# Antibody side chains at the surface of an ASCH domain-containing protein

The target is an ASCH domain-containing protein: MEHQMKLFSAGFYGIKEGKQIIEVRLNDDKRRAINLGDRIKFSLLPDLKEEFKTEVVGLLKYQSFRDLFSDISLSHWNASNWTIDQAVAQCYKYYPKEDEKKYGVLGIRIKTV

The starting antibody Fv, numbered sequentially along each chain, is: VH: EVQLVESGGGLVQPGGSLRLSCAASGFDLDNYASHWVRQAPGKGLEWVAYIFTDINLIYYADSVKGRFTISADTSKNTAYLQMNSLRAEDTAVYYCARELVEKNVRGTFFEYWGQGTLVTVSS VL: DIQMTQSPSSLSASVGDRVTITCRASQSINYFLAWYQQKPGKAPKLLIYSALDLQSGVPSRFSGSRSGTDFTLTISSLQPEDFATYYCQQSGGGHSTTFGQGTKVEIK

Computed backbone of the complex, before any changes:
């Protein structure tokens, strides 16, 4: 099964170049459809003309972003120079705390195919 | 329409205090980190402080640590910078700024700025 | 602390010229770099974020590039409204952020 995700340049090239190997999302209904061995096609915003594919090799479930970032290396999220507080703050810019509580958090371990 | 309006600047003697305000409209301050960035006359930009009330994060530049206090009143949609023990080198235009928030964009980049408020520290 | 060394400090150029401004970070900041334009008496305006991505409403003559810790802002064909001071800004290390010292682009 193939899923589609869209990224701006830093995320797109970070994953394509192997610098980011874990993608972090809410474990919402859409993400709960992702299974081990599935493919994720990443497309470069805004024109979607560049693409590449990855394979899902791990699904890491947590109750909170803080739990996730306390468990993984921040280098796997391409954020080696950041603190855990900084990483958590970035996620709360997009994801309300009530949604984190409702859905939980998903780390998607990926590799380029 | 997103707007940031600074106020509270003025002339103050060394050792004095001022409180700057940043009134936000068009968005909920609670959902964004609020920053102060200053610019001394004829000089470049210097980041001063930020607050992210959602997770109670506060950080200061070393040049102001212990003298300045950043805060927010989310019920008034306003951020504040309390400046104590002011020095001549604190003379600057003070901007408040809001981060760019775009899905899957990481980092701190300032999409919206107020017009600034001038603080002059002089005998 | 991560320091940003911006060059040149100023340059003179004519309308239609290609202008290149560089920033070097003292250590890796990945893609966590922005470019701003500032005109006298005005707040800075975000041009490029994440080193490469053009902010909405910014003309396509502006572009960013990265090679390791070296970052470049390019204006492909300078327009009269582009005479301004340009700043880079890093957010790749810790909770603080650092600006370069600025590059003034002046009419020749």
């Amino acid at each position: 099964m193939e899923h589609q995700m869209k990224l701006f340049s830093a995320g797109f090239y970070g994953i394509k170049e192997g610098k980011q190997i874990i993608e972090v999302r809410l474990n919402d209904d859409k993400r709960r459809a992702i299974n081990l061995g599935d493919r994720i096609k990443f497309s470069l915003l805004p024109d979607l003309k560049e693409e590449f594919k990855t394979e899902v090799v791990g699904l890491l479930k947590y109750q909170s972003f803080r739990d996730l970032f306390s468990d993984i290396s921040l280098s796997h999220w391409n954020a080696s120079n950041w603190t855990i507080d900084q990483a958590v703050a970035q996620c709360y810019k997009y994801y309300p705390k009530e949604d984190e509580k409702k859905y939980g958090v998903l780390g998607i371990r990926i590799k380029t195919v | 329409e997103v707007q940031l309006v600074e106020s509270g600047g003025g002339l103050v003697q060394p050792g004095g205090s001022l409180r700057l305000s940043c009134a936000a409209s068009g968005f909920d301050l609670d959902n964004y980190a609020s920053h102060w960035v200053r610019q001394a006359p004829g000089k470049g930009l210097e980041w001063v402080a930020y607050i992210f009330t959602d997770i109670n994060l506060i950080y200061y530049a070393d040049s102001v640590k212990g003298r300045f206090t950043i805060s927010a009143d989310t019920s008034k949609n306003t951020a504040y910078l309390q400046m104590n023990s002011l020095r001549a080198e604190d003379t600057a235009v003070y901007y408040c700024a809001r981060e760019l928030v775009e899905k899957n964009v990481r980092g701190t980049f300032f999409e919206y700025w107020g017009q600034g408020t001038l603080v002059t520290v002089s005998s | 602390d991560i320091q940003m060394t911006q060059s040149p400090s100023s340059l003179s150029a004519s309308v239609g010229d290609r202008v290149t401004i560089t920033c070097r970070a003292s250590q890796s900041i990945n893609y966590f770099l922005a470019w701003y334009q500032q005109k006298p008496g005005k707040a800075p305006k975000l041009l490029i974020y994440s080193a490469l991505d053009l902010q909405s409403g910014v003309p396509s003559r502006f572009s960013g590039s990265r090679s390791g810790t070296d970052f470049t802002l390019t204006i492909s064909s300078l327009q009269p409204e582009d005479f301004a001071t340009y700043y880079c800004q890093q957010s790749g290390g810790g909770h603080s952020t650092t600006f370069g010292q600025g590059t003034k682009v002046e009419i020749k």

All structures, and all judgments of whether a swap helps, harms or preserves binding, are computed rather than measured.

## The light-chain loops and CDR-H3

The first mutant has asparagine in place of both light-chain Asp53 and Gly92. Asp53 rests against target Phe8 and Ser9, hydrogen-bonding to the serine's backbone and side chain, while Gly92 grazes target Asn81 and Trp82. Predicted affinity sinks below that of the starting design, which remains the running best. Asn53 keeps only the side-chain bond, so aspartate may fit better, although the two swaps cannot be separated.

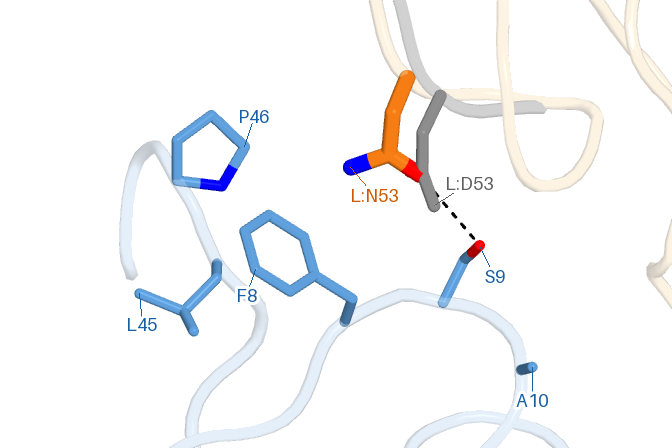
Asparagine (orange) in place of light-chain Asp53 (gray), beside target Phe8 and Ser9 (blue). Each close-up shows one of several predicted models, with close polar atoms joined by dashes; the text goes by what most predictions agree on, which may be fewer bonds.

Next come tyrosine in place of heavy-chain Glu102, which touches target Phe8, and asparagine in place of heavy-chain Gly107, whose backbone bonds to target Gln90. With both present, the modelled binder appears to underperform the running best. Tyr102 keeps Phe8 and adds a backbone bond to target Tyr94, while Asn107 trades Gln90 for target Trp82. Light-chain Phe32 loses Trp82, suggesting that Asn107 crowds it out.

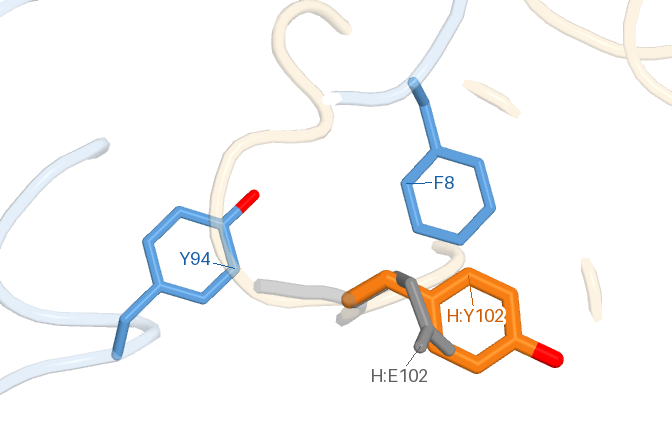
Tyrosine in place of heavy-chain Glu102, with target Phe8 and Tyr94.

Isoleucine in place of light-chain Phe32, which leans on target Trp82, is paired with aspartate in place of light-chain Ser91, which skims the same ring. The binder is predicted to bind less tightly. Both contacts persist, but isoleucine may cover the indole less well, and a charge beside it may be costly.

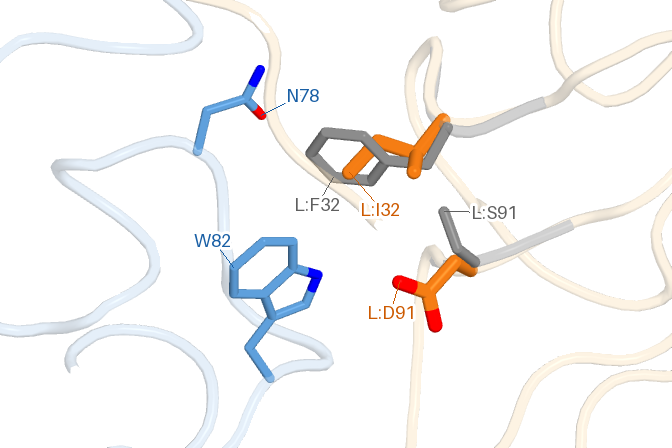
Isoleucine and aspartate in place of light-chain Phe32 and Ser91, near target Asn78 and Trp82.

Lysine in place of heavy-chain Arg106 alters a residue that lies against target Trp77 and Trp82 and hydrogen-bonds to target Gln20 and the Trp77 backbone. The computed effect on binding is positive, and this mutant becomes the running best. Lysine keeps the charge and the same partners, so the contacts do not explain the gain.

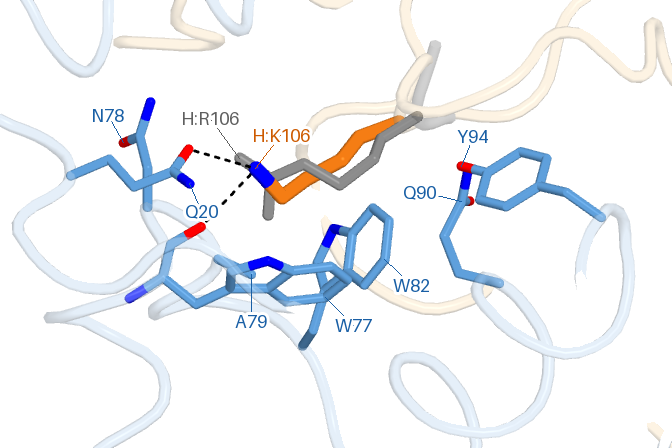
Lysine in place of heavy-chain Arg106, among target Gln20, Trp77 and Trp82.

## CDR-H2 and the polar contacts

Leucine in place of heavy-chain Asp54, now salt-bridged to target Lys97, comes with glutamine in place of light-chain Gly93, which has no lasting partner. Carrying both, the binder is expected to attach more firmly, and both are kept. Leu54 lies against target Tyr92 and Lys97, and heavy-chain Phe52 and Ile55 pick up target Tyr92 and Val88, respectively. This hydrophobic cluster plausibly outweighs the lost salt bridge, though Gln93, brushing target Asn81, may contribute.

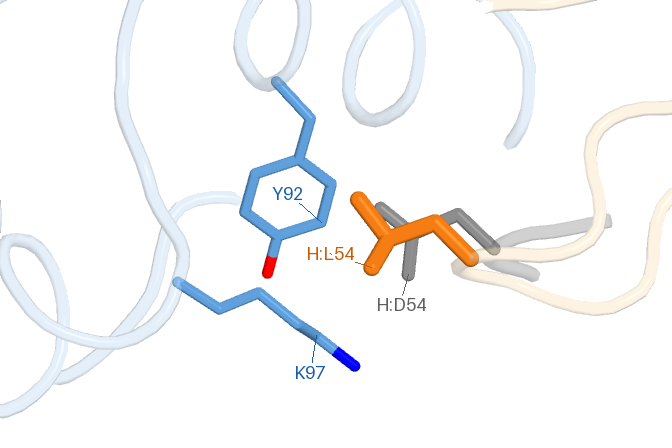
Leucine in place of heavy-chain Asp54, with target Tyr92 and Lys97.

Another mutant has aspartate in place of both heavy-chain Asn104, which touches target Leu7, and light-chain Asn30, which hydrogen-bonds to target Asn78. Its modelled interaction keeps roughly the strength of the running best, and neither swap is retained. Asp104 and Asp30 form salt bridges with target Arg25 and Lys19, respectively, but repulsion between Asp104 and target Glu23 may offset the benefit.

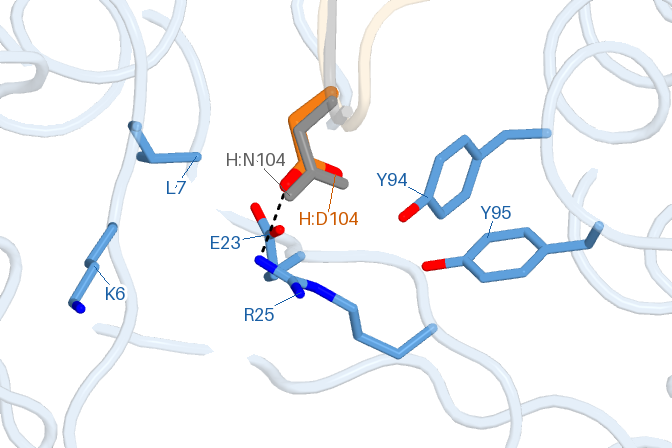
Aspartate in place of heavy-chain Asn104, near target Leu7, Glu23 and Arg25.

Tryptophan in place of heavy-chain Leu57 enlarges a side chain resting on target Asp85. Predicted affinity falls below the running best. The indole also reaches target Ala89, but heavy-chain Ile55 loses target Val88 and two backbone bonds disappear elsewhere, so the bulk may shift how the antibody sits.

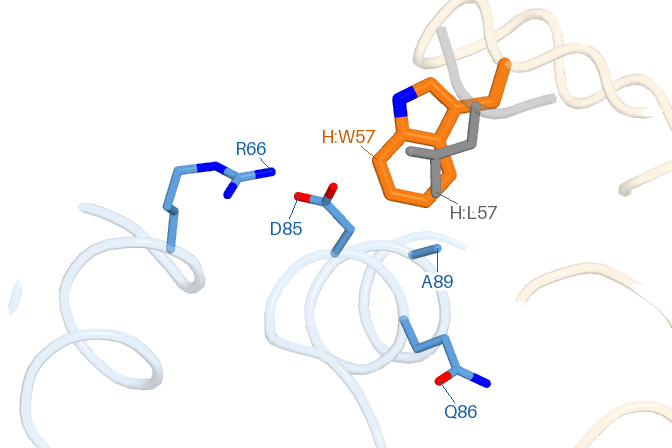
Tryptophan in place of heavy-chain Leu57, beside target Asp85 and Ala89.

Aspartate in place of heavy-chain Asn104, against target Leu7, returns alongside serine in place of heavy-chain Thr108, which has no stable contact. The modelled binder appears to match the running best, which stands. Ser108 remains unengaged, and Asp104 again sits near both target Arg25 and Glu23, where attraction and repulsion may cancel.

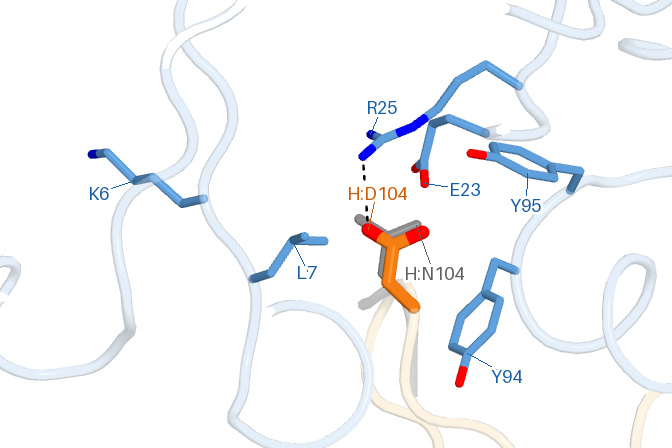
Aspartate in place of heavy-chain Asn104, with target Glu23, Arg25 and Tyr95.

Phenylalanine in place of light-chain Ser96 changes another position without a regular partner. The binder is predicted to bind about as tightly, and the swap is dropped. The ring only grazes target Gln86, probably burying too little surface to matter.

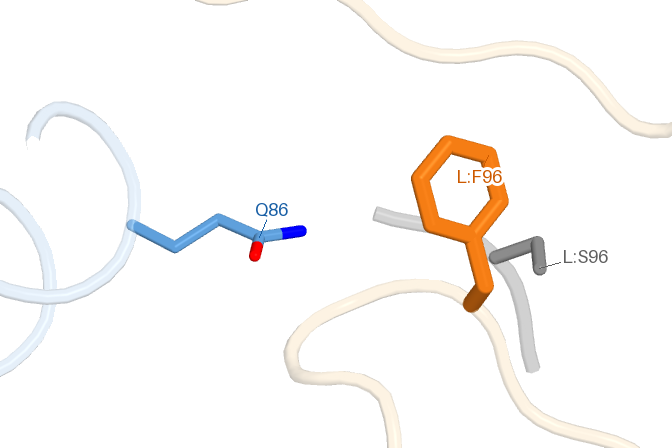
Phenylalanine in place of light-chain Ser96, near target Gln86.

## Around the target's aromatic residues and Gln86

Leucine in place of heavy-chain Val105 accompanies phenylalanine in place of heavy-chain Gly107. Val105 touches target Phe8 and makes backbone bonds to target Gln90 and Tyr94, while Gly107 bonds to target Gln90 and Lys93. The computed effect on binding is negative. Leu105 retains only Gln90, and Phe107 gives up both bonds while taking target Ala10 from light-chain Tyr31. Larger side chains may pull this backbone away from its partners.

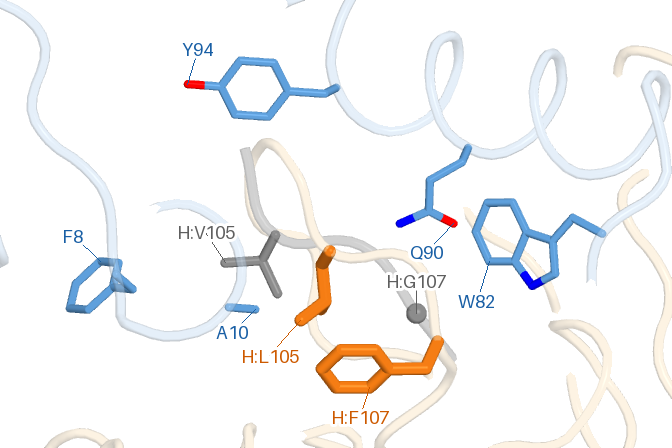
Leucine and phenylalanine in place of heavy-chain Val105 and Gly107, with target Phe8, Ala10 and Gln90.

Valine in place of heavy-chain Glu102, against target Phe8, is combined with threonine in place of light-chain His95, now scarcely touching target Gln86. Carrying these, the binder is expected to attach more firmly and becomes the running best. Both positions keep their contacts, while heavy-chain Asn104 moves to target Arg25 and Tyr95, and heavy-chain Tyr59 meets Gln86. Valine may suit the Phe8 ring better than a carboxylate does, but neither swap is tested alone.

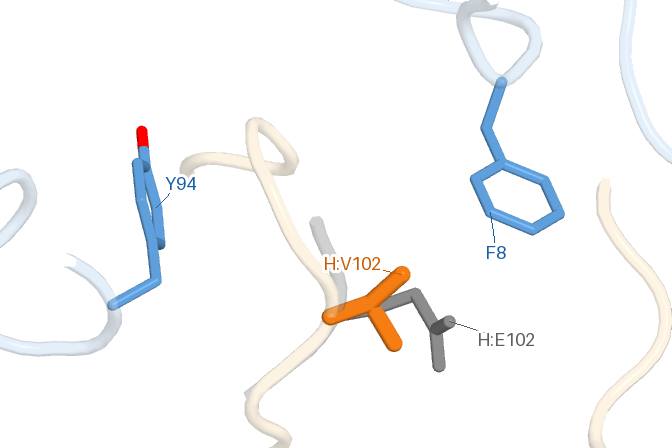
Valine in place of heavy-chain Glu102, beside target Phe8 and Tyr94.

Tryptophan in place of heavy-chain Tyr50, which skims target Ala89, joins isoleucine in place of light-chain Phe32, on target Trp82. The modelled interaction loses strength against the running best. Trp50 still only skims Ala89, and Ile32 hardly reaches Trp82. Both Ile32 mutants thus fare worse, suggesting a preference for the ring, although each carries a second swap.

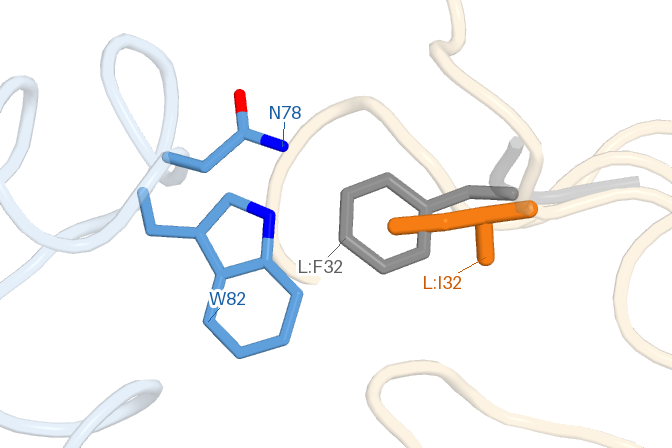
Isoleucine in place of light-chain Phe32, with target Asn78 and Trp82.

The next mutant has glutamine in place of heavy-chain Tyr59, which rests on target Gln86, and tyrosine in place of heavy-chain Leu100, whose backbone bonds to target Lys93. Its predicted affinity drops below the running best. Gln59 merely brushes Gln86 and Tyr100 holds no lasting contact, so either loss could be responsible.

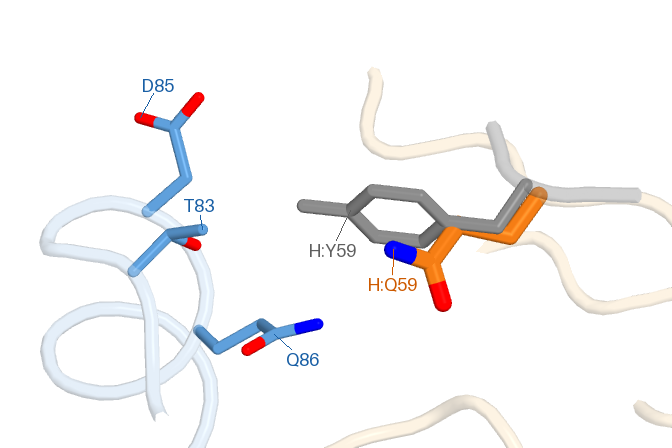
Glutamine in place of heavy-chain Tyr59, near target Thr83, Asp85 and Gln86.

Arginine in place of heavy-chain Lys106, which touches target Trp77, Trp82 and Gln90, restores the original residue. The modelled binder appears to match the running best, so lysine stays. Arginine keeps both tryptophans and trades Gln90 for a bond to target Gln20. Lysine's earlier advantage may therefore depend on the surrounding sequence.

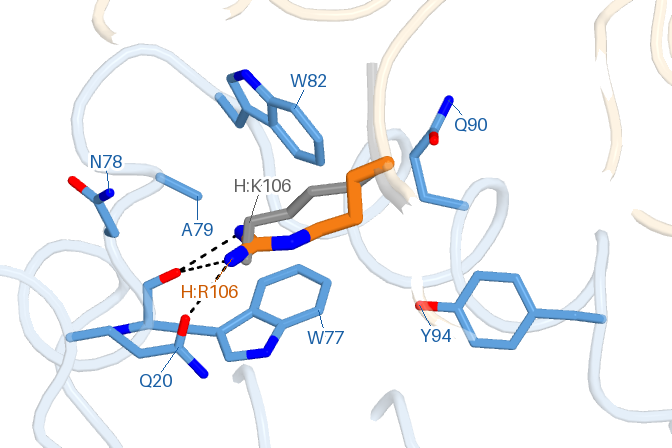
Arginine in place of heavy-chain Lys106, among target Gln20, Trp77, Trp82 and Gln90.

Tryptophan in place of heavy-chain Ile55, seated against target Val88, Ala89 and Tyr92, comes with glutamine in place of light-chain Gly94, which grazes target Trp82 and Gln86. The binder is predicted to bind far less tightly. Trp55 adds target Lys97 and Gln94 engages its neighbours more fully, but heavy-chain Phe52 and Leu54 lose Tyr92, and heavy-chain Tyr59 loses Gln86. The larger residues seem to displace established contacts.

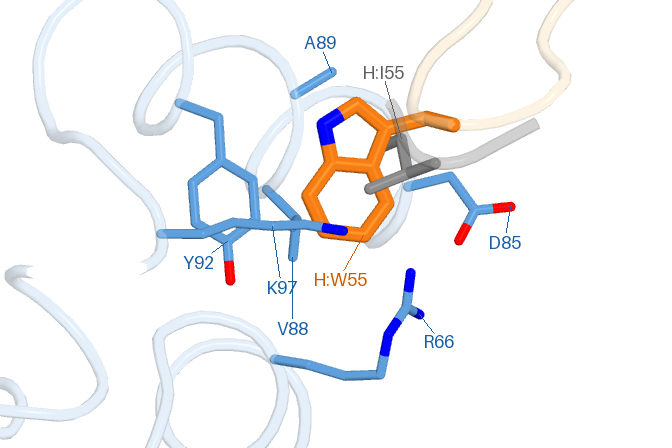
Tryptophan in place of heavy-chain Ile55, with target Val88, Ala89, Tyr92 and Lys97.

## The whole interface

The overall best design, predicted with a confident interface to bind far better than the start, carries heavy-chain Leu54, Val102 and Lys106 and light-chain Gln93 and Thr95: VH: EVQLVESGGGLVQPGGSLRLSCAASGFDLDNYASHWVRQAPGKGLEWVAYIFTLINLIYYADSVKGRFTISADTSKNTAYLQMNSLRAEDTAVYYCARELVVKNVKGTFFEYWGQGTLVTVSS VL: DIQMTQSPSSLSASVGDRVTITCRASQSINYFLAWYQQKPGKAPKLLIYSALDLQSGVPSRFSGSRSGTDFTLTISSLQPEDFATYYCQQSGQGTSTTFGQGTKVEIK

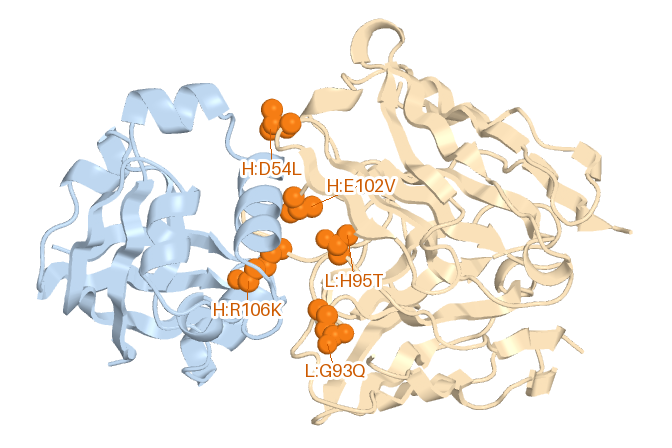
The final complex, with the target pale blue, the binder pale orange and the changed side chains as orange spheres.

The predictions favor hydrophobic side chains at heavy-chain 52, 54, 55 and 57, along the target helix bearing Asp85, Ala89 and Tyr92, with phenylalanine at 52 and leucine or isoleucine at the others. The favored heavy chain also sets Tyr59 on target Gln86, valines 102 and 105 on target Phe8, and lysine or arginine at 106 against target Trp77 and Trp82. Its Glu99, never varied, pairs with target Lys93, as do the backbones of Leu100 and Gly107. In the light chain, the apparent preferences are an aromatic ring at 32 for target Trp82 and aspartate at 53 for target Ser9.

Many of these inferences rest on paired swaps. Within that limit, the predictions argue against tryptophan at heavy-chain 55 or 57 and against replacing heavy-chain Gly107, and they give no reward to an acid at heavy-chain 104.